# Nanobody mutations against an SbsA Ig-like domain-containing protein

Target, a bacterial SbsA Ig-like domain-containing protein (possibly a single domain of it): MKTIYYAIFMLTVLNLTACIENDTQPPQVIQTTPKNGSTDVDPSLTKISVTFNESMKDGNWSWAYTTKNQFPEMTGQPTYSNNFTKNTLPVKLEANKTYEIWINSQTQTNFKDQAGNTAIPFKWVFKTK

Starting nanobody: EVQLVESGGGVVQPGGSLRLSCAASGSTFRFEQMAWYRQAPGKQRELVALIAIGIPAMSADSVKGRFTISRVNAKDTVYLQMNSLRPEDTALYYCYMQGTRGETVLHYWGQGTLVTVSS

Structure prediction before any mutation:
């Protein structure tokens, strides 16, 4: 009886520890500001942000583009907030302009979680009024 | 409820070909991005190929020239054509589809289809 309890307890503890240490899932963008597909974004907005489904590794990001002219002018460096789940880019936006931003790309993969999994590339498009 | 169902996995010899398929059901919205990921035991799940609306298909460097992603625009279906398969391509292959609703990004994964490349 007691030996069986110890074996079961050890298996339970090991399984929990292994799950915590073996995060192999790519982090995912779950929210954007401005929302993806918006066509009436206020061009006076000075920050844009993305939120991930988990805590990300600080100091690492890839705000990428395929067309430089569709990437916003940066006015500062990206920063994390909300327990490293939200990354904010300071920007200057132009009126009546469509922006296309990649949160990671196939070749620029520096958005990573704390276990080193690269975030799923996300195409983010919005237009200012 | 959205479900993704992969098919087309199997066992092949090195140099062989397979075609993976994935179909979505239960969606009330259009998927903007579809991808194939793969995961070998003990390794991180890695991007294999990606297709998004308005963008040419992209493949990871490790499979470039050998694997091609495609989609049927009128259906929520994505394919992965795998040619010149190598033992290192052995993995569980996952279908991934992404949509947007307001500020929320929606993510869907299939259960995976096993590809084994061995002599």
């Amino acid at each position: 009886m007691k030996t069986i309890y110890y074996a079961i307890f050890m298996l339970t503890v090991l399984n929990l520890t292994a799950c915590i240490e073996n995060d192999t899932q790519p982090p995912q963008v779950i929210q954007t500001t401005p929302k993806n597909g918006s066509t009436d974004v206020d061009p006076s907005l000075t920050k844009i942000s993305v939120t991930f489904n988990e805590s990300m590794k600080d100091g690492n990001w890839s705000w990428a583009y395929t067309t430089k002219n569709q990437f916003p002018e940066m006015t500062g460096q990206p920063t994390y907030s909300n327990n490293f789940t939200k990354n904010t880019l300071p920007v200057k936006l132009e009126a009546n302009k469509t922006y296309e931003i990649w949160i990671n790309s196939q070749t620029q993969t520096n958005f990573k979680d704390q276990a080193g999994n690269t975030a799923i590339p996300f195409k983010w498009v919005f237009k200012t009024k | 409820e959205v479900q993704l169902v992969e098919s087309g996995g199997g066992v092949v010899q090195p140099g062989g070909s397979l075609r993976l398929s994935c179909a979505a059901s239960g969606s009330t919205f259009r998927f903007e991005q579809m991808a194939w990921y793969r995961q070998a035991p003990g390794k991180q799940r890695e991007l294999v190929a990606l297709i998004a609306i308005g963008i040419p298909a992209m493949s990871a460097d490790s499979v470039k020239g050998r694997f091609t992603i495609s989609r049927v625009n009128a259906k929520d279906t994505v394919y992965l054509q795998m040619n010149s398969l190598r033992p290192e391509d052995t993995a569980l292959y996952y279908c991934y589809m992404q949509g947007t609703r307001g500020e929320t990004v929606l993510h869907y994964w299939g259960q995976g289809t096993l590809v084994t490349v061995s002599s």

The site combines strand residues of the target, including I30 to T32, W102, F122 and K123, with loop residues such as T24 to P26, N36, Q106, I120 and P121. The nanobody's CDR3 runs along target Q28 to N36, CDR2 faces target W102, Q106 and K123, and CDR1 reaches target P121. Framework residues cover the surface around target T24, P26 and I120. Numbering is sequential along each chain and follows no antibody scheme.

Every complex described here is a computed model, and every outcome a prediction rather than a measurement. Each round mutates the template, meaning the best design so far.

1. The binder changes from T to Q at position 100 in CDR3, where the threonine hydrogen-bonds to target N36. The mutation is predicted to be beneficial and enters the template. Q100 bonds to both the side chain and the backbone of N36, plausibly thanks to its longer reach. Elsewhere, binder Q33 gains a bond to the target K123 backbone, while binder E103 loses its packing against target Q31 and its backbone pairing with target T32.

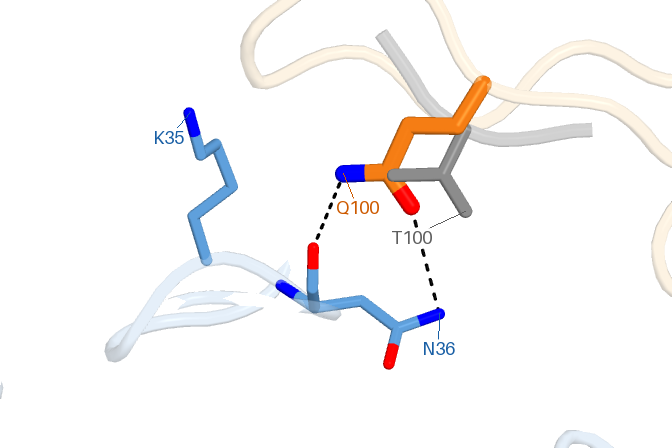
T to Q at position 100, with the old side chain in gray, the new one in orange, and target K35 and N36 in blue. Here and below, any dashes link polar atoms that lie close in one sampled model; some don't hold up in repeat predictions, and the text doesn't count them.

2. Binder H107 in CDR3 rests against target Q28 and hydrogen-bonds to the backbone of target V29. Changing H to N at position 107 is predicted to be beneficial, and the mutation is carried forward. N107 makes the same contacts, while binder Q100 loses its bonds to target N36. The smaller amide may fit more comfortably, but the contacts do not explain the gain.

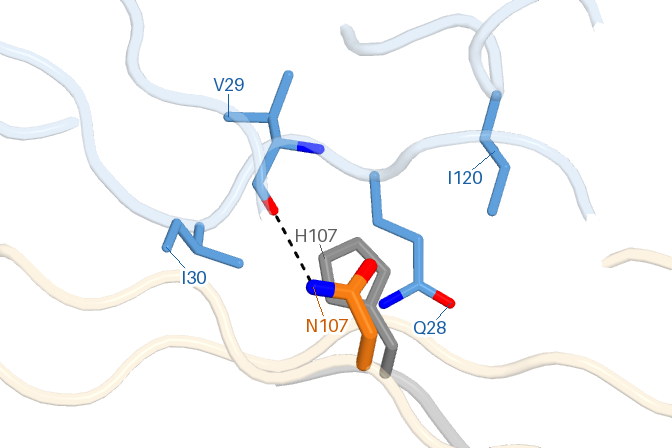
H to N at position 107, beside target Q28, V29, I30 and I120.

3. This round changes V to R at position 105 in CDR3. The valine nestles among target V29, I30 and F122 and pairs its backbone with that of I30. The mutation is predicted to be strongly deleterious, so the template stands. The variant cannot be placed reliably on the target, leaving its contacts unknown. A long, charged side chain probably suits this hydrophobic patch poorly.

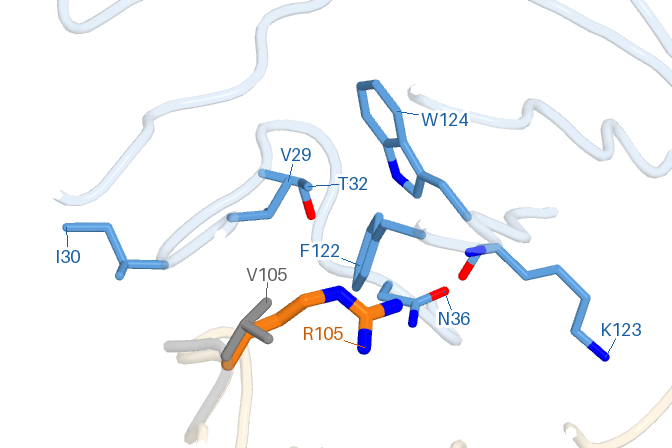
V to R at position 105, overlaid on the template's pose, with target residues including V29, I30, F122 and W124.

4. In CDR2, the mutation is I to S at position 55, where the isoleucine leans on target W102. It is predicted to be beneficial and joins the template. S55 trades that contact for a hydrogen bond to target K123. Binder A52 now also meets K123, and binder M58 reaches target P121, suggesting that a small polar residue lets the loop settle closer.

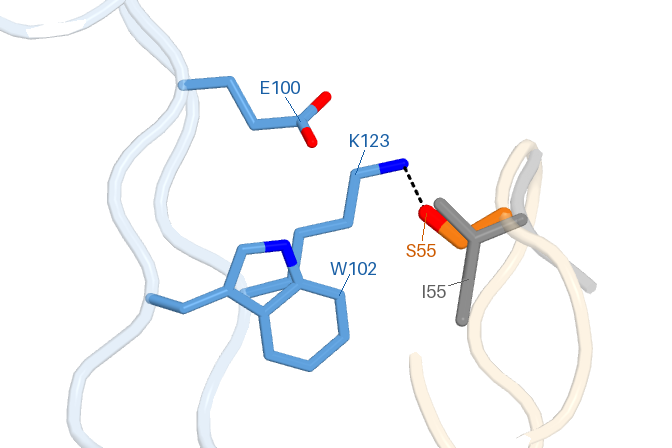
I to S at position 55, near target E100, W102 and K123.

5. The binder changes from V to I at position 105, whose valine contacts target V29, I30 and F122. The result is predicted to be neutral, and V105 stays. Isoleucine preserves those contacts and the backbone pairing with I30, so the patch seems to accommodate an extra methyl group. Binder Q100 regains its bonds to target N36, with no net benefit.

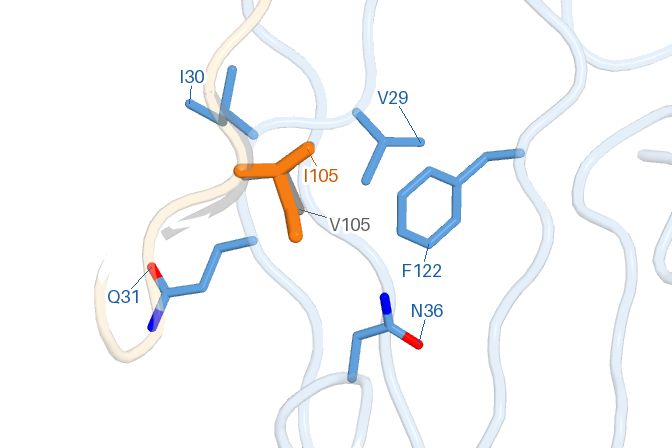
V to I at position 105, with target V29, I30, Q31, N36 and F122.

6. Binder S59 in CDR2 hydrogen-bonds through its backbone to target Q106. Changing S to M at position 59 is predicted to be neutral, leaving the template as it is. M59 keeps the bond and adds no contact, presumably because the main chain does the work here.

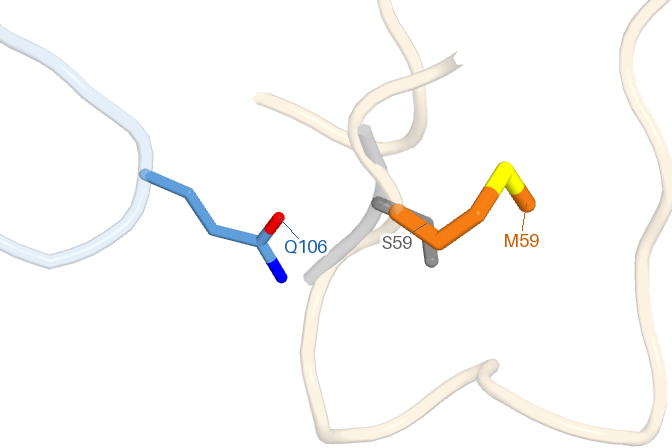
S to M at position 59, beside target Q106.

7. Next comes S to H at position 59, again replacing the serine whose backbone bonds to target Q106. The mutation is predicted to be neutral and is not kept. H59 retains the bond. Binder R45 switches from packing against target Q25 to hydrogen-bonding with it, and binder M58 picks up target S105, shifts that appear to matter little overall.

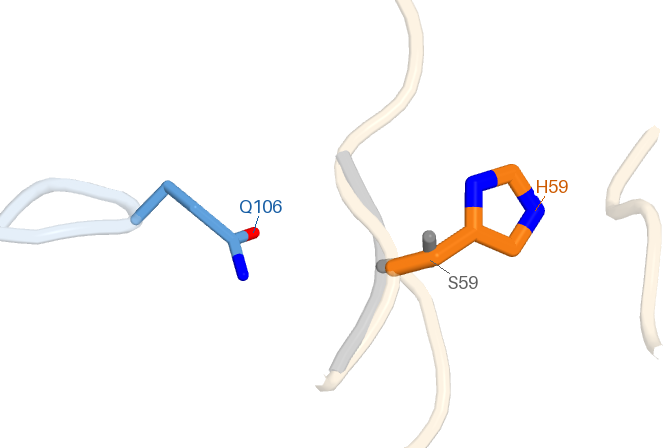
S to H at position 59, beside target Q106.

8. Changing S to A at position 59 removes the hydroxyl from the same binder residue, the backbone partner of target Q106. This is predicted to be neutral, and serine remains. The bond persists with alanine, as with methionine and histidine, which suggests that side-chain size and polarity count for little here.

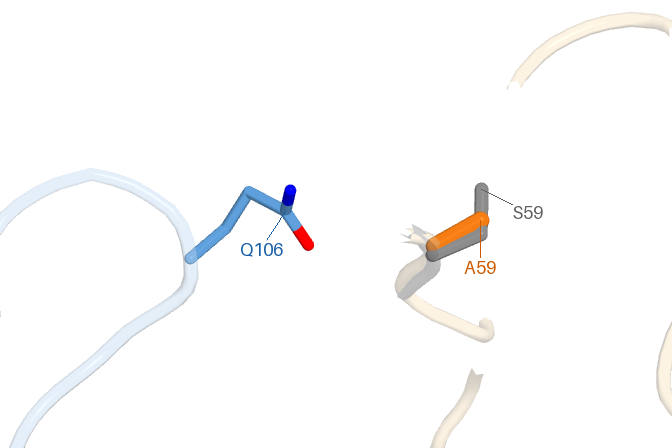
S to A at position 59, beside target Q106.

9. In CDR1, binder Q33 hydrogen-bonds to the backbones of target P121 and K123. The change from Q to F at position 33 is predicted to be strongly deleterious and is discarded. F33 lies against target I120 and P121, but its ring cannot form those bonds. Binder L50, A52 and M58 also lose contact with target W102, K123 and Q106, respectively. The ring probably both leaves backbone groups unpaired and disturbs CDR2.

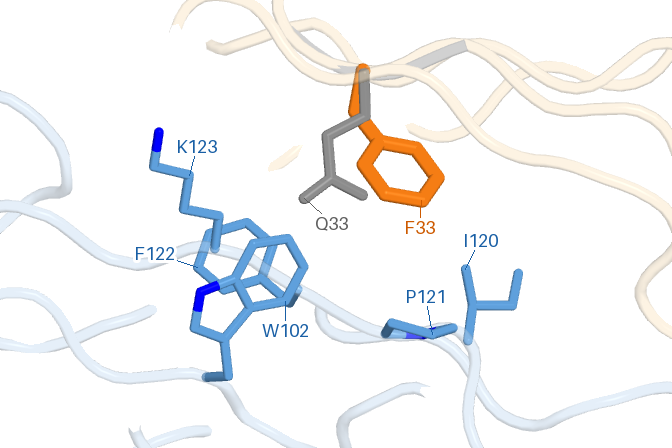
Q to F at position 33, with target W102 and I120 to K123.

10. The same glutamine, bonded to the target backbone at P121 and K123, changes from Q to V at position 33. The mutation is predicted to be deleterious, so Q33 stays. Valine finds no lasting contact with the target, and binder A52 loses target K123, although binder M58 gains target S105. Since small and large nonpolar residues both fare worse, the missing amide is the likely common cause.

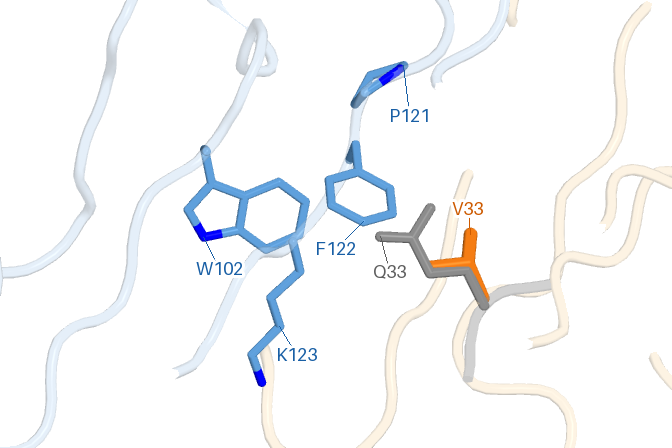
Q to V at position 33, with target W102, P121, F122 and K123.

11. In the current template, binder Q100 only grazes target N36. Changing Q to F at position 100 is predicted to be neutral, and glutamine is retained. F100 sits against target N36 and F122, while binder E103 gains contact with target T32 and T33, including a hydrogen bond to T33. Why these added contacts bring no advantage is unclear.

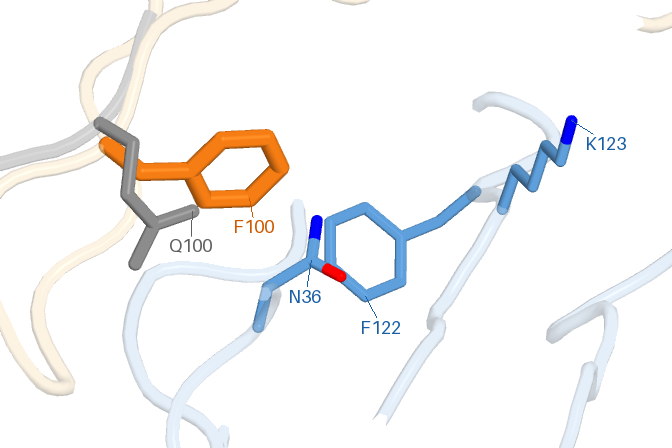
Q to F at position 100, near target N36, F122 and K123.

12. This round changes A to Y at position 52 in CDR2, where the alanine touches target K123. It is predicted to be deleterious and is dropped. Y52 contacts target W102 and K123 and bonds to the K123 backbone. However, binder Q33 and I53 lose their hydrogen bonds to K123, and binder L50 loses W102. The bulky ring seems to make its contacts by displacing those of its neighbors.

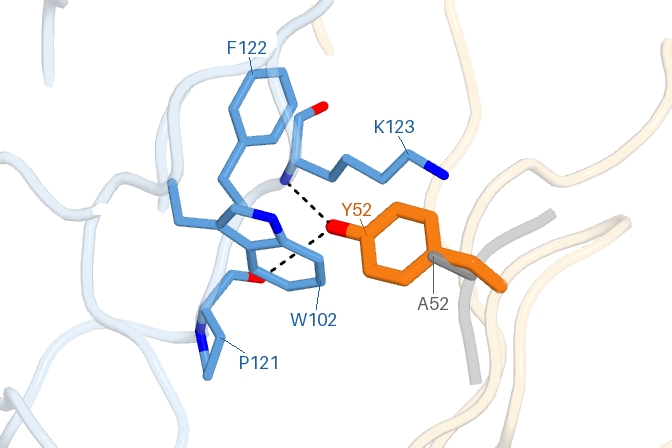
A to Y at position 52, with target W102, P121, F122 and K123.

13. Binder I53 in CDR2 uses its backbone to hydrogen-bond with target K123. The change from I to L at position 53 is predicted to be neutral, and the template is unchanged. L53 makes the same bond, which probably does not depend on how the side chain branches.

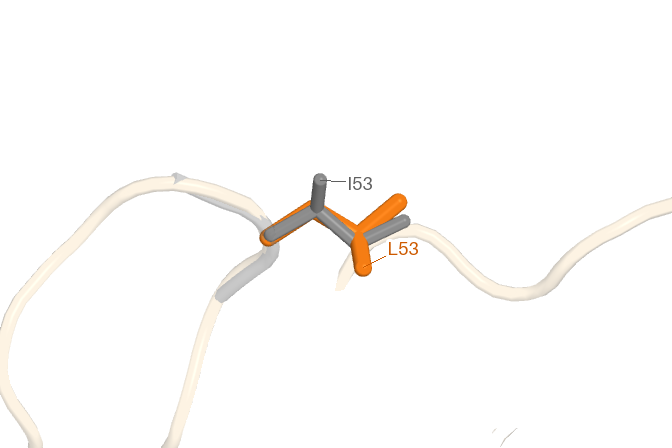
I to L at position 53, with no target residue near enough to draw.

14. In CDR3, the mutation is G to I at position 102, where the glycine just brushes target K35. It is predicted to be deleterious, so glycine stays. I102 engages K35 no better, and neighboring binder E103 loses its hydrogen bond to target Q31. A bulky, beta-branched residue may strain the loop at this point.

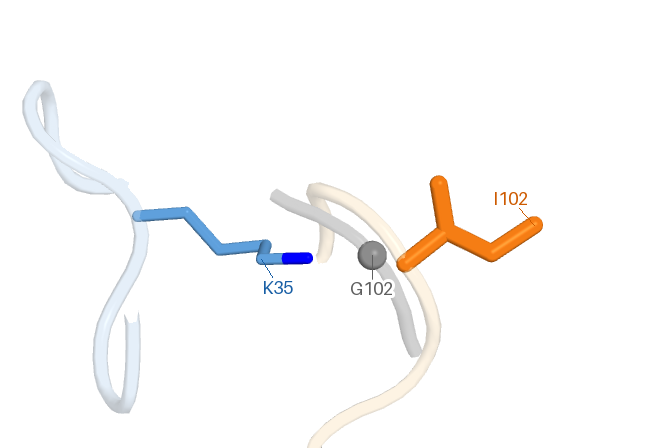
G to I at position 102, beside target K35.

15. The same glycine, in marginal contact with target K35, changes from G to A at position 102. This is predicted to be neutral and is not adopted. A102 likewise only skims K35. The loop apparently tolerates a methyl group, so isoleucine's penalty more likely reflects its size or branching than the loss of glycine.

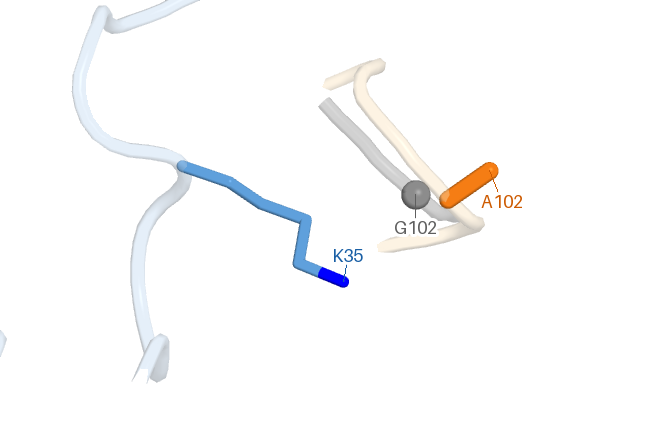
G to A at position 102, beside target K35.

16. Binder E103 in CDR3 hydrogen-bonds to target Q31 and lies against target K35. Changing E to D at position 103 is predicted to be neutral, and glutamate remains. The shorter D103 makes only glancing contact with target I30, Q31, T32 and K35. The glutamate's specific contacts therefore seem dispensable, and loss of the Q31 bond alone is unlikely to explain round 14.

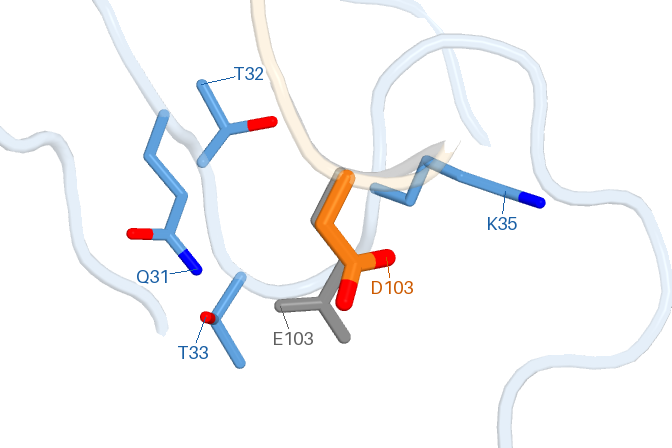
E to D at position 103, with target Q31, T32, T33 and K35.

The best design carries T to Q at position 100, H to N at position 107 and I to S at position 55. It is predicted to be far better than the starting nanobody, and its interface is modelled with confidence.

Final sequence: EVQLVESGGGVVQPGGSLRLSCAASGSTFRFEQMAWYRQAPGKQRELVALIAIGSPAMSADSVKGRFTISRVNAKDTVYLQMNSLRPEDTALYYCYMQGQRGETVLNYWGQGTLVTVSS

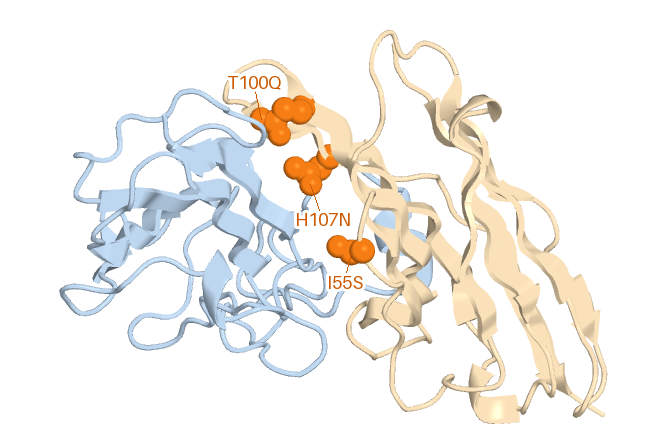
The final complex, with the target in pale blue, the binder in pale orange, and side chains that differ from the start as orange spheres.

Against this target, the predictions favor a binder that satisfies exposed backbone groups without crowding the site. The clearest preferences are at binder positions 33 and 105. Position 33 favors glutamine, whose amide reaches the target backbone at P121 and K123. Position 105 favors a branched hydrophobic residue, valine or isoleucine, against target V29, I30 and F122. Elsewhere in CDR3, asparagine is preferred to histidine at 107 and glutamine to threonine at 100, where phenylalanine does about as well as glutamine. In CDR2, small residues suit the approach to target K123, with alanine at 52 and serine at 55.

Binder framework residues Y37 and W109 cover target P26 and I120, while binder Q39, Q44 and R45 add hydrogen bonds to the target's loops, but their importance is untested. Binder positions 53, 59 and 103 tolerate the mutations tried without improving. The predictions argue against arginine at binder position 105, nonpolar replacements at 33, and bulky side chains at 52 or 102, even when the new residue makes contacts of its own.